User: The target is a DsrE/DsrF-like family protein from Picrophilus torridus: MDRLLIIIVSGDKERAMLGMNFAMHTTIDTKLVLFGPSENLVTEDDDARNMASKLIENGIITTACINYVKDKPAESKLREMRIVLEPVGKIISDYIKDGYVPVTF

The starting binder is a nanobody: EVQLVESGGGLVQPGGSLRLSCAASDYTLGEAYVGWYRQAPGKGREFVAAINADGDTYYADSVKGRFTISRDNSKNTVYLQMNSLRAEDTAVYYCAAVNLRRGGKMYWGQGTQVTVSS

Folding the sequences together gives this model.
């Protein structure tokens, strides 16, 4: 019954990487949303990009927020990484309603 | 077993049109985020277009105004109408789908070849 929704907001590499690393290795049913400066970070930093790619391959990343990156260079880069861009408010709310506990990094 | 099958590719002259289809088995596309991606030889896989469960559509800048994504829920099929085709549109086109409310991995089709040449 334990379910986590990890929301990575921070553009600080150390903080964002802690959240992504936790999501990758936890045994709890976990999903991850990129929301804010972290969206730029994963397109600009090799370590963050590689970790995000692993999370995508494992089905852990659900979405990044389109509203934060619309008409910016990160928009096309995130789509090329095969990250879905959607308004994340409803997605976060739906996960919370489904029993996911939100944890922000 | 979830399967996505693309069809409708082929050889077409510049300025021509093709309609790609993505049909699914064991997966409801009407509840999914469905995207089209393409890959030219020696290049990475590039985003083309997507349609979400609410019917919102998204397009890469390179295809806006020329390509249209749509869905027919009665046939569990997503289409990509490609008009005013150019040589740079030559690629293998892949359909991909994921249910954002259920999460999980994105499912991919096998691809269909589109070739734009005189």
């Amino acid at each position: 019954m334990d379910r986590l929704l990890i929301i990575i907001v921070s553009g600080d590499k150390e903080r964002a990487m802690l959240g992504m690393n936790f999501a990758m290795h936890t045994t709890i049913d976990t999903k991850l949303v990129l929301f804010g400066p972290s969206e730029n970070l994963v397109t600009e930093d090799d370590d963050a990009r590689n970790m995000a790619s692993k999370l995508i391959e494992n089905g852990i990343i659900t979405t990044a927020c389109i509203n934060y990156v619309k008409d910016k260079p990160a928009e096309s880069k995130l789509r090329e990484m095969r990250i879905v861009l959607e308004p994340v408010g409803k997605i976060i709310s739906d996960y919370i309603k489904d029993g996911y506990v939100p944890v922000t990094f | 077993e979830v399967q996505l099958v693309e069809s409708g590719g082929g050889l077409v002259q510049p300025g021509g049109s093709l309609r790609l289809s993505c049909a699914a088995s064991d997966y409801t596309l009407g509840e999914a985020y469905v995207g089209w991606y393409r890959q030219a030889p020696g290049k990475g896989r590039e985003f083309v277009a997507a349609i979400n469960a609410d019917g919102d559509t998204y397009y890469a800048d390179s295809v806006k105004g020329r390509f249209t994504i749509s869905r027919d829920n009665s046939k569990n099929t997503v289409y990509l109408q490609m008009n005013s085709l150019r040589a740079e549109d030559t690629a293998v086109y892949y359909c991909a789908a994921v249910n954002l409310r259920r999460g999980g991995k994105m499912y991919w089709g096998q691809g269909t070849q589109v070739t734009v040449s005189s």

Where do they meet?

Model: The site spans target helices bearing Arg79, Asp94 and Tyr95, and loops bearing Gly59, Thr63, Val84 and Glu86. All three nanobody CDR loops take part, along with some framework. Numbering is sequential along each chain. Structures and outcomes alike are computed, and no experiment confirms them. Each mutant is compared with the incumbent, the best design so far.

User: What happens with binder Tyr33 to His plus Arg101 to Tyr? Tyr33, in CDR1, rests against target Val84 and Glu86. Arg101, in CDR3, forms a salt bridge with target Asp94, near the like-charged Lys90.

Model: The calculation strongly disfavors this mutant and finds no reliable pose. A smaller ring at 33 or the lost charge at 101 could be responsible.

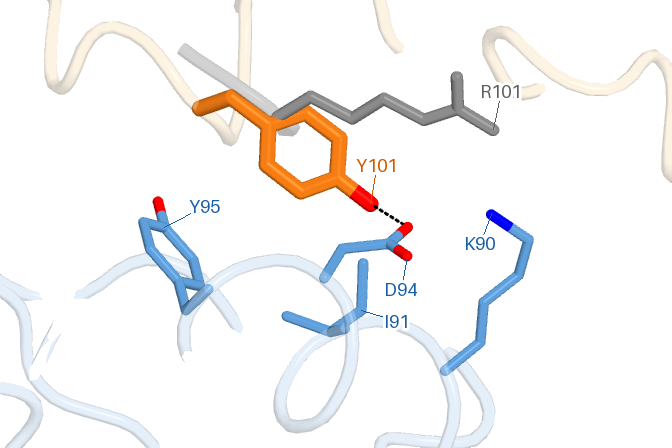
Binder Arg101 to Tyr, with the old side chain gray, the new one orange, and target Lys90, Ile91, Asp94 and Tyr95 blue. In every panel, a dashed line is a polar contact in that particular model; only those that persist from model to model count as bonds in the text.

User: And Gly104 to Thr? This CDR3 glycine only grazes target Lys31 and Gly59.

Model: It is predicted to bind worse. Threonine contacts target Lys31, Gly59 and Thr62 and hydrogen bonds to the Gly59 backbone, but binder Tyr58 and Leu100 lose hold of target Glu86. The added side chain may shift the binder, costing more than it gains.

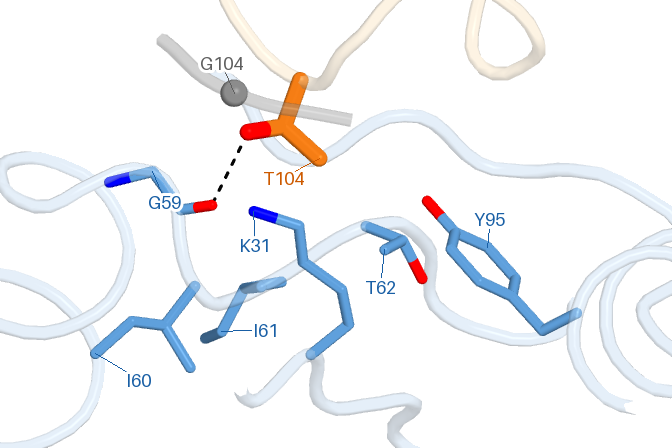
Binder Gly104 to Thr, with target Lys31, Gly59, Thr62 and Tyr95.

User: What about Tyr33 to Phe, on the ring lying against target Val84 and Glu86?

Model: Predicted binding is far weaker, and no dependable complex emerges. Only a hydroxyl is removed, suggesting that its bulk or polarity matters here.

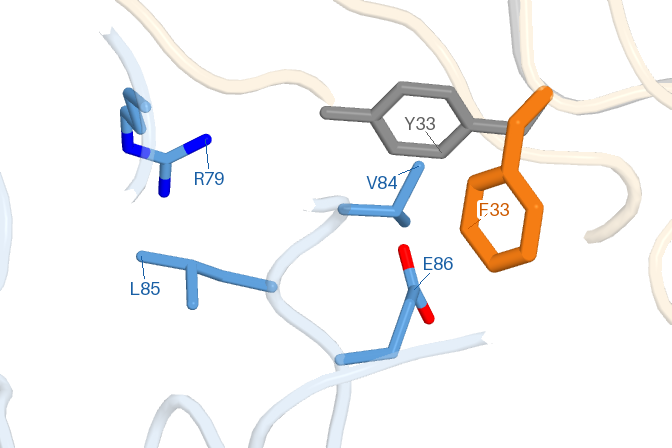
Binder Tyr33 to Phe, laid onto the earlier pose, with target Arg79, Val84, Leu85 and Glu86.

User: How does Gly103 to Trp fare? This CDR3 glycine makes glancing contact with target Lys31 and Tyr95.

Model: The modelled interaction gets weaker. Tryptophan reaches target Arg3 and binder Val98 meets target Ile61, while binder Lys105 leaves target Asn58. The large ring probably forces the loop to sit differently.

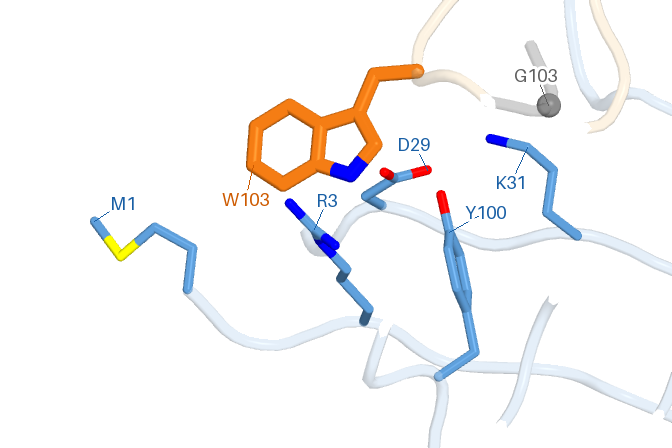
Binder Gly103 to Trp, with the old binder laid onto the new pose, near target Arg3, Asp29 and Lys31.

User: Take Leu100 to Pro with Arg102 to Lys, both in CDR3. Leu100 touches target Thr63, Val84 and Glu86, and its backbone hydrogen bonds to Tyr95. Arg102 just brushes target Lys31 and Tyr95.

Model: This mutant is predicted to bind better and becomes the incumbent. Proline keeps the target's Thr63, Val84 and Tyr95 contacts and trades Glu86 for Ile91, while lysine remains peripheral. Binder Asn52 and Tyr58 lose their hydrogen bonds to target Glu86, and Tyr58 leaves Ile66. Proline may stiffen the loop in a useful shape, but neither replacement can be credited alone.

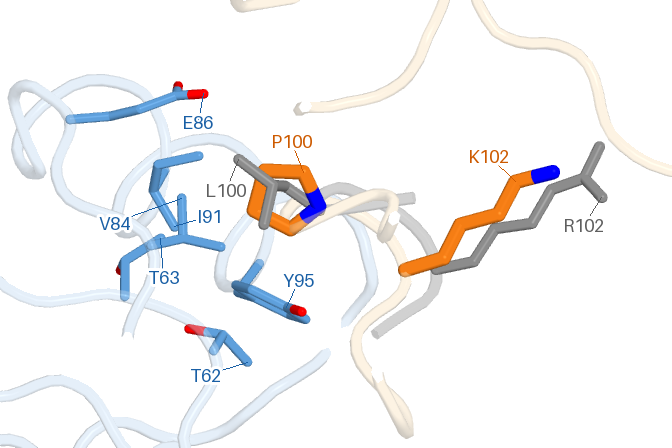
Binder Leu100 to Pro and Arg102 to Lys, with target Thr63, Val84, Glu86, Ile91 and Tyr95.

User: And Tyr33 to Trp? In the incumbent, the tyrosine covers target Val84 and Glu86 and also hydrogen bonds to Arg79.

Model: The calculation favors it, so Trp33 is carried forward. It still covers target Val84 and Glu86 but drops the Arg79 bond, which appears dispensable. Unlike phenylalanine, both tyrosine and tryptophan offer extra bulk and a polar group, and either feature may suit this partly charged patch.

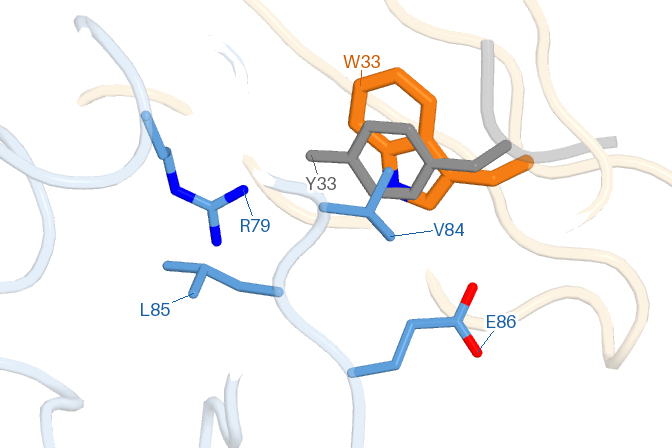
Binder Tyr33 to Trp, with target Arg79, Val84, Leu85 and Glu86.

User: What of Asp54 to Glu with Pro100 to Tyr? Asp54, in CDR2, scarcely reaches target Lys90. Pro100 now sits against target Thr63 and Ile91, with a backbone bond to Tyr95.

Model: The pair is predicted to bind more weakly. Tyrosine adds contact with target Val84 and Glu86, and binder Asn52 regains its Glu86 bond. However, binder Glu54 brings negative charge close to Glu86, Trp33 loses that residue, and Arg101 loses packing against target Ile91 and Asp94. Repulsion, crowding or both could be at work.

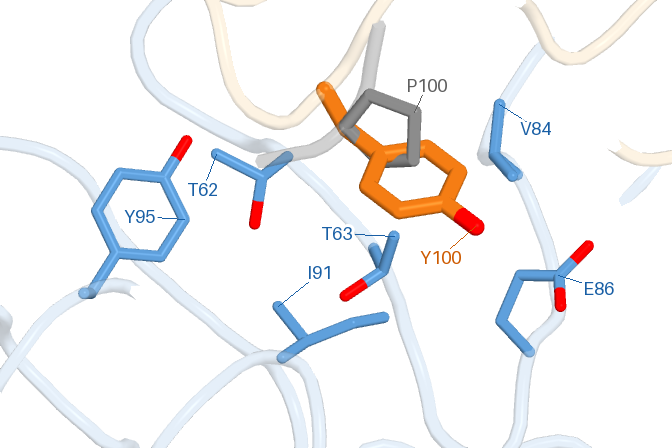
Binder Pro100 to Tyr, with target Thr63, Val84, Glu86, Ile91 and Tyr95.

User: Consider Arg101 to Lys with Gly104 to Ile. Arg101 lies along target Ile91 and Asp94 near Lys90, with its Asp94 salt bridge and a backbone bond to Tyr95. Gly104 now hydrogen bonds to target Gly59, backbone to backbone.

Model: They are predicted to destabilize the complex severely, leaving no trustworthy pose. Lysine keeps the charge but lacks arginine's flat, hydrogen-bonding tip, and isoleucine may crowd the close backbone approach. Their effects cannot be separated.

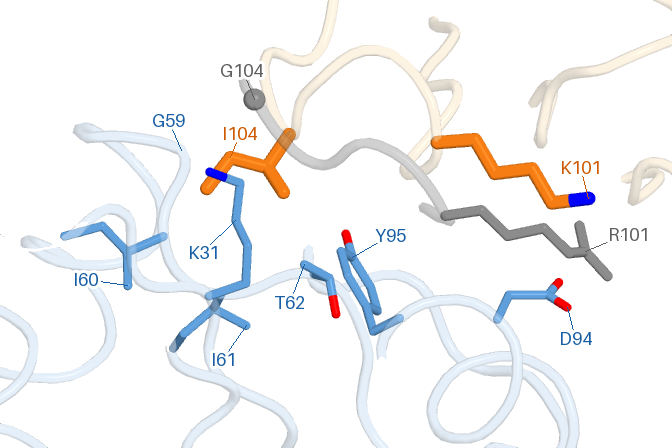
Binder Arg101 to Lys and Gly104 to Ile, laid onto the earlier pose, with target Gly59, Thr62, Asp94 and Tyr95.

User: What does Gly30 to Ser do? This CDR1 residue has no consistent contact with the target.

Model: Predicted binding is essentially unchanged, and the incumbent stays. Serine makes no lasting contact either, which probably explains the indifference.

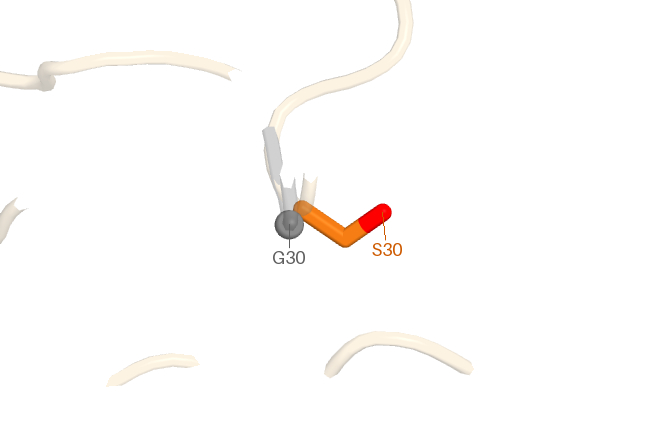
Binder Gly30 to Ser, with no target residue close enough to be drawn.

User: How about Arg101 to Phe, where arginine lies against target Ile91 and pairs with Asp94?

Model: The modelled interaction gets much weaker, and the binder's placement becomes uncertain. A ring might cover target Ile91, but it cannot form a salt bridge with Asp94, the likely problem.

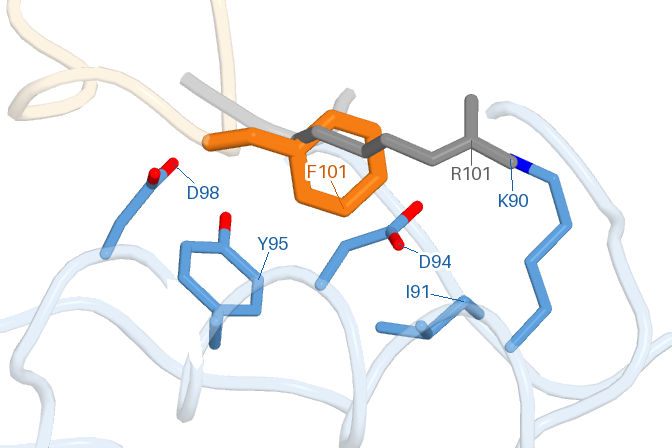
Binder Arg101 to Phe, with target Lys90, Ile91, Asp94, Tyr95 and Asp98.

User: And Lys102 to Pro? The lysine only skims target Lys31 and Tyr95.

Model: This mutant is predicted to bind far worse. Pro102 gains packing and a backbone bond with target Tyr95, and binder Val98 meets target Thr62. But binder Pro100 loses its own Tyr95 bond and its contacts with target Thr63 and Ile91. Constraining the backbone here seems to pull Pro100 from its seat.

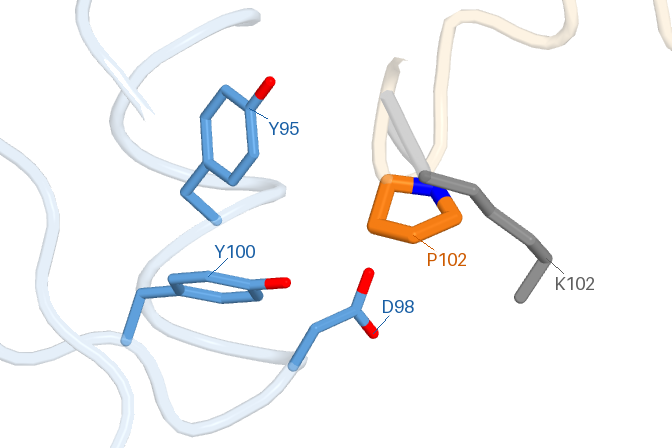
Binder Lys102 to Pro, with the target's Tyr95, Asp98 and Tyr100.

User: What about Asn52 to Ile? This CDR2 asparagine leans on target Glu86, currently without a hydrogen bond.

Model: It is predicted to bind more tightly, making this the new incumbent. Isoleucine keeps the contact with target Glu86, and binder Tyr58 returns to target Ile66. A nonpolar side chain may fit glutamate's carbon stem better than an amide that forms no bond to it.

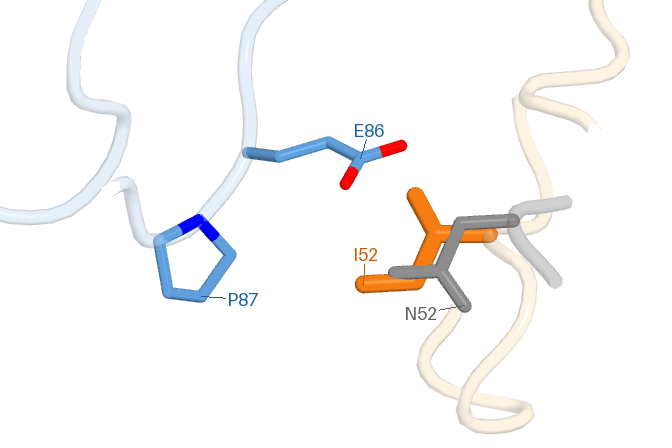
Binder Asn52 to Ile, with target Glu86 and Pro87.

User: How do Val98 to Leu and Gly104 to Tyr fare together? Val98, in CDR3, is at the edge of contact with target Val84, and Gly104 has its backbone bond to target Gly59.

Model: The calculation heavily disfavors them. Leucine does settle against target Val84, but tyrosine only brushes Asn58 and Gly59, and the backbone bond is gone. Binder Gly103 also loses its bond to target Tyr95, and Lys105 leaves target Glu57. Bulk at 104 may pry the loop away, consistent with the threonine result, though leucine could contribute.

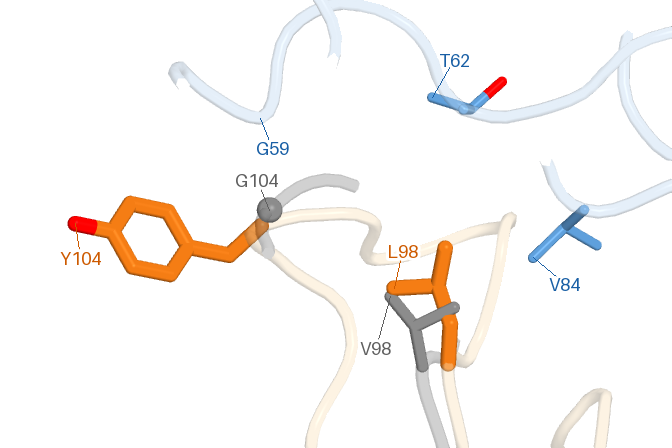
Binder Gly104 to Tyr and Val98 to Leu, with target Gly59, Thr62 and Val84.

User: And Ile52 to Leu with Arg101 to Thr? Ile52 contacts target Glu86, while Arg101 contacts target Ile91 and bridges to Asp94.

Model: Predicted binding falls sharply, with no convincing pose. Short, neutral threonine cannot reproduce the salt bridge, which may be explanation enough. Leucine's own effect remains unknown.

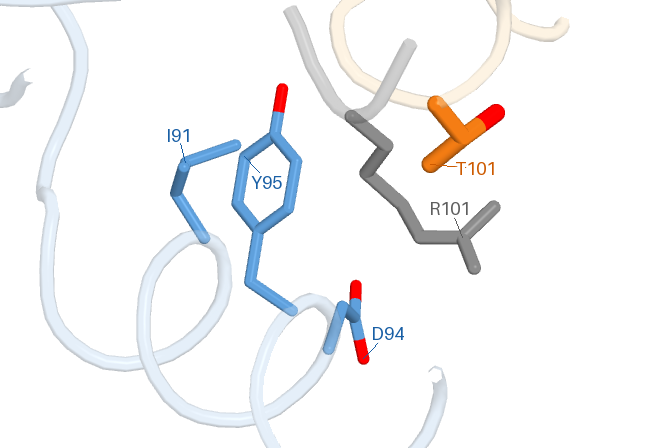
Binder Arg101 to Thr, laid onto the earlier pose, with target Ile91, Asp94 and Tyr95.

User: What happens with Arg101 to Leu, at that same contact with target Ile91 and Asp94?

Model: It is predicted to destabilize the complex greatly, and no settled arrangement appears. Leucine suits target Ile91 chemically, but nonpolar contact apparently cannot make up for the charge pair.

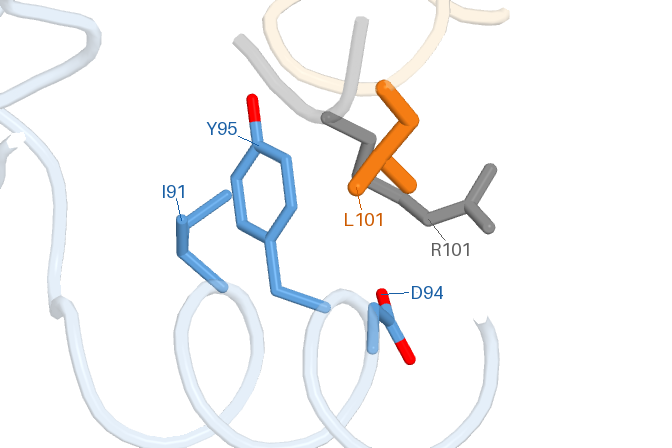
Binder Arg101 to Leu, laid onto the earlier pose, with target Ile91, Asp94 and Tyr95.

User: And Arg101 to Gln, again replacing the partner of target Ile91 and Asp94?

Model: The modelled interaction is far weaker, again without a credible pose. Glutamine can donate hydrogen bonds but is shorter and uncharged, suggesting that polarity alone is insufficient.

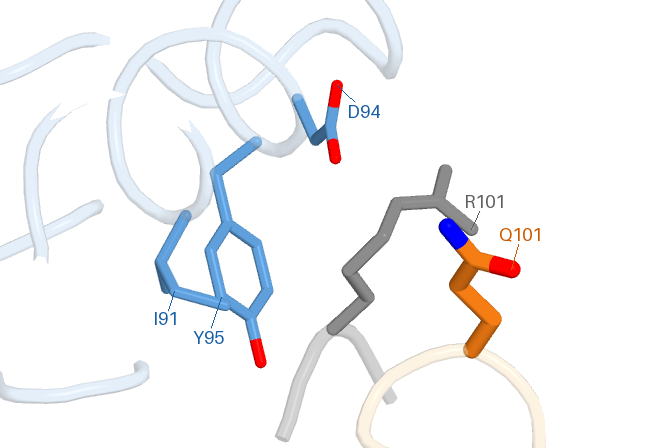
Binder Arg101 to Gln, laid onto the earlier pose, with target Ile91, Asp94 and Tyr95.

User: Which design comes out best overall?

Model: The one carrying Tyr33 to Trp, Asn52 to Ile, Leu100 to Pro and Arg102 to Lys. It is predicted to bind far better than the start, with a confidently modelled interface: EVQLVESGGGLVQPGGSLRLSCAASDYTLGEAWVGWYRQAPGKGREFVAAIIADGDTYYADSVKGRFTISRDNSKNTVYLQMNSLRAEDTAVYYCAAVNPRKGGKMYWGQGTQVTVSS

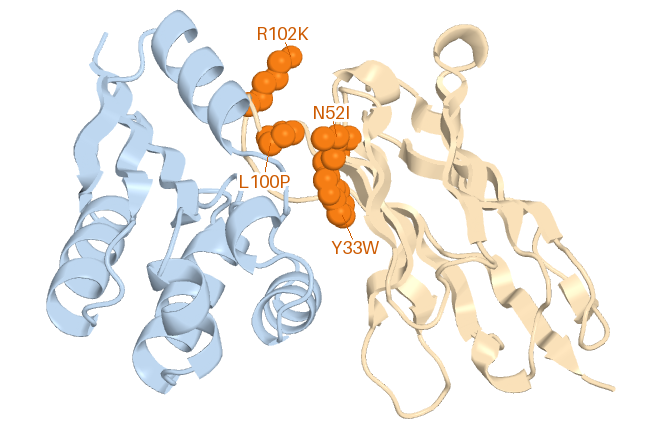
The whole final complex, with the target pale blue, the binder pale orange, and side chains that differ from the start as orange spheres.

User: What does this target want from a binder?

Model: The predictions favor arginine at binder position 101, lying against target Ile91 and paired with Asp94. Every mutant lacking it loses a reliable pose, though lysine appears only alongside another replacement. Over target Val84 and Glu86, they favor tryptophan at 33, with nonpolar isoleucine at 52 beside it.

In CDR3, they favor glycines at 103 and 104, whose backbones bond to target Tyr95 and Gly59. Pro100, favored together with Lys102, fits against target Ile91 and also bonds to Tyr95. Supporting contacts, never varied here, join binder Tyr58 to target Ile66, Lys105 to target Glu57, Tyr37 and Phe47 to target Arg79, and Met106 and Trp108 to target Arg82.

The predictions argue against neutral residues at 101, phenylalanine at 33, proline at 102, added bulk at 103 or 104 and, less certainly, negative charge near target Glu86. New local contacts tend to be disfavored when they cost the binder its hold elsewhere.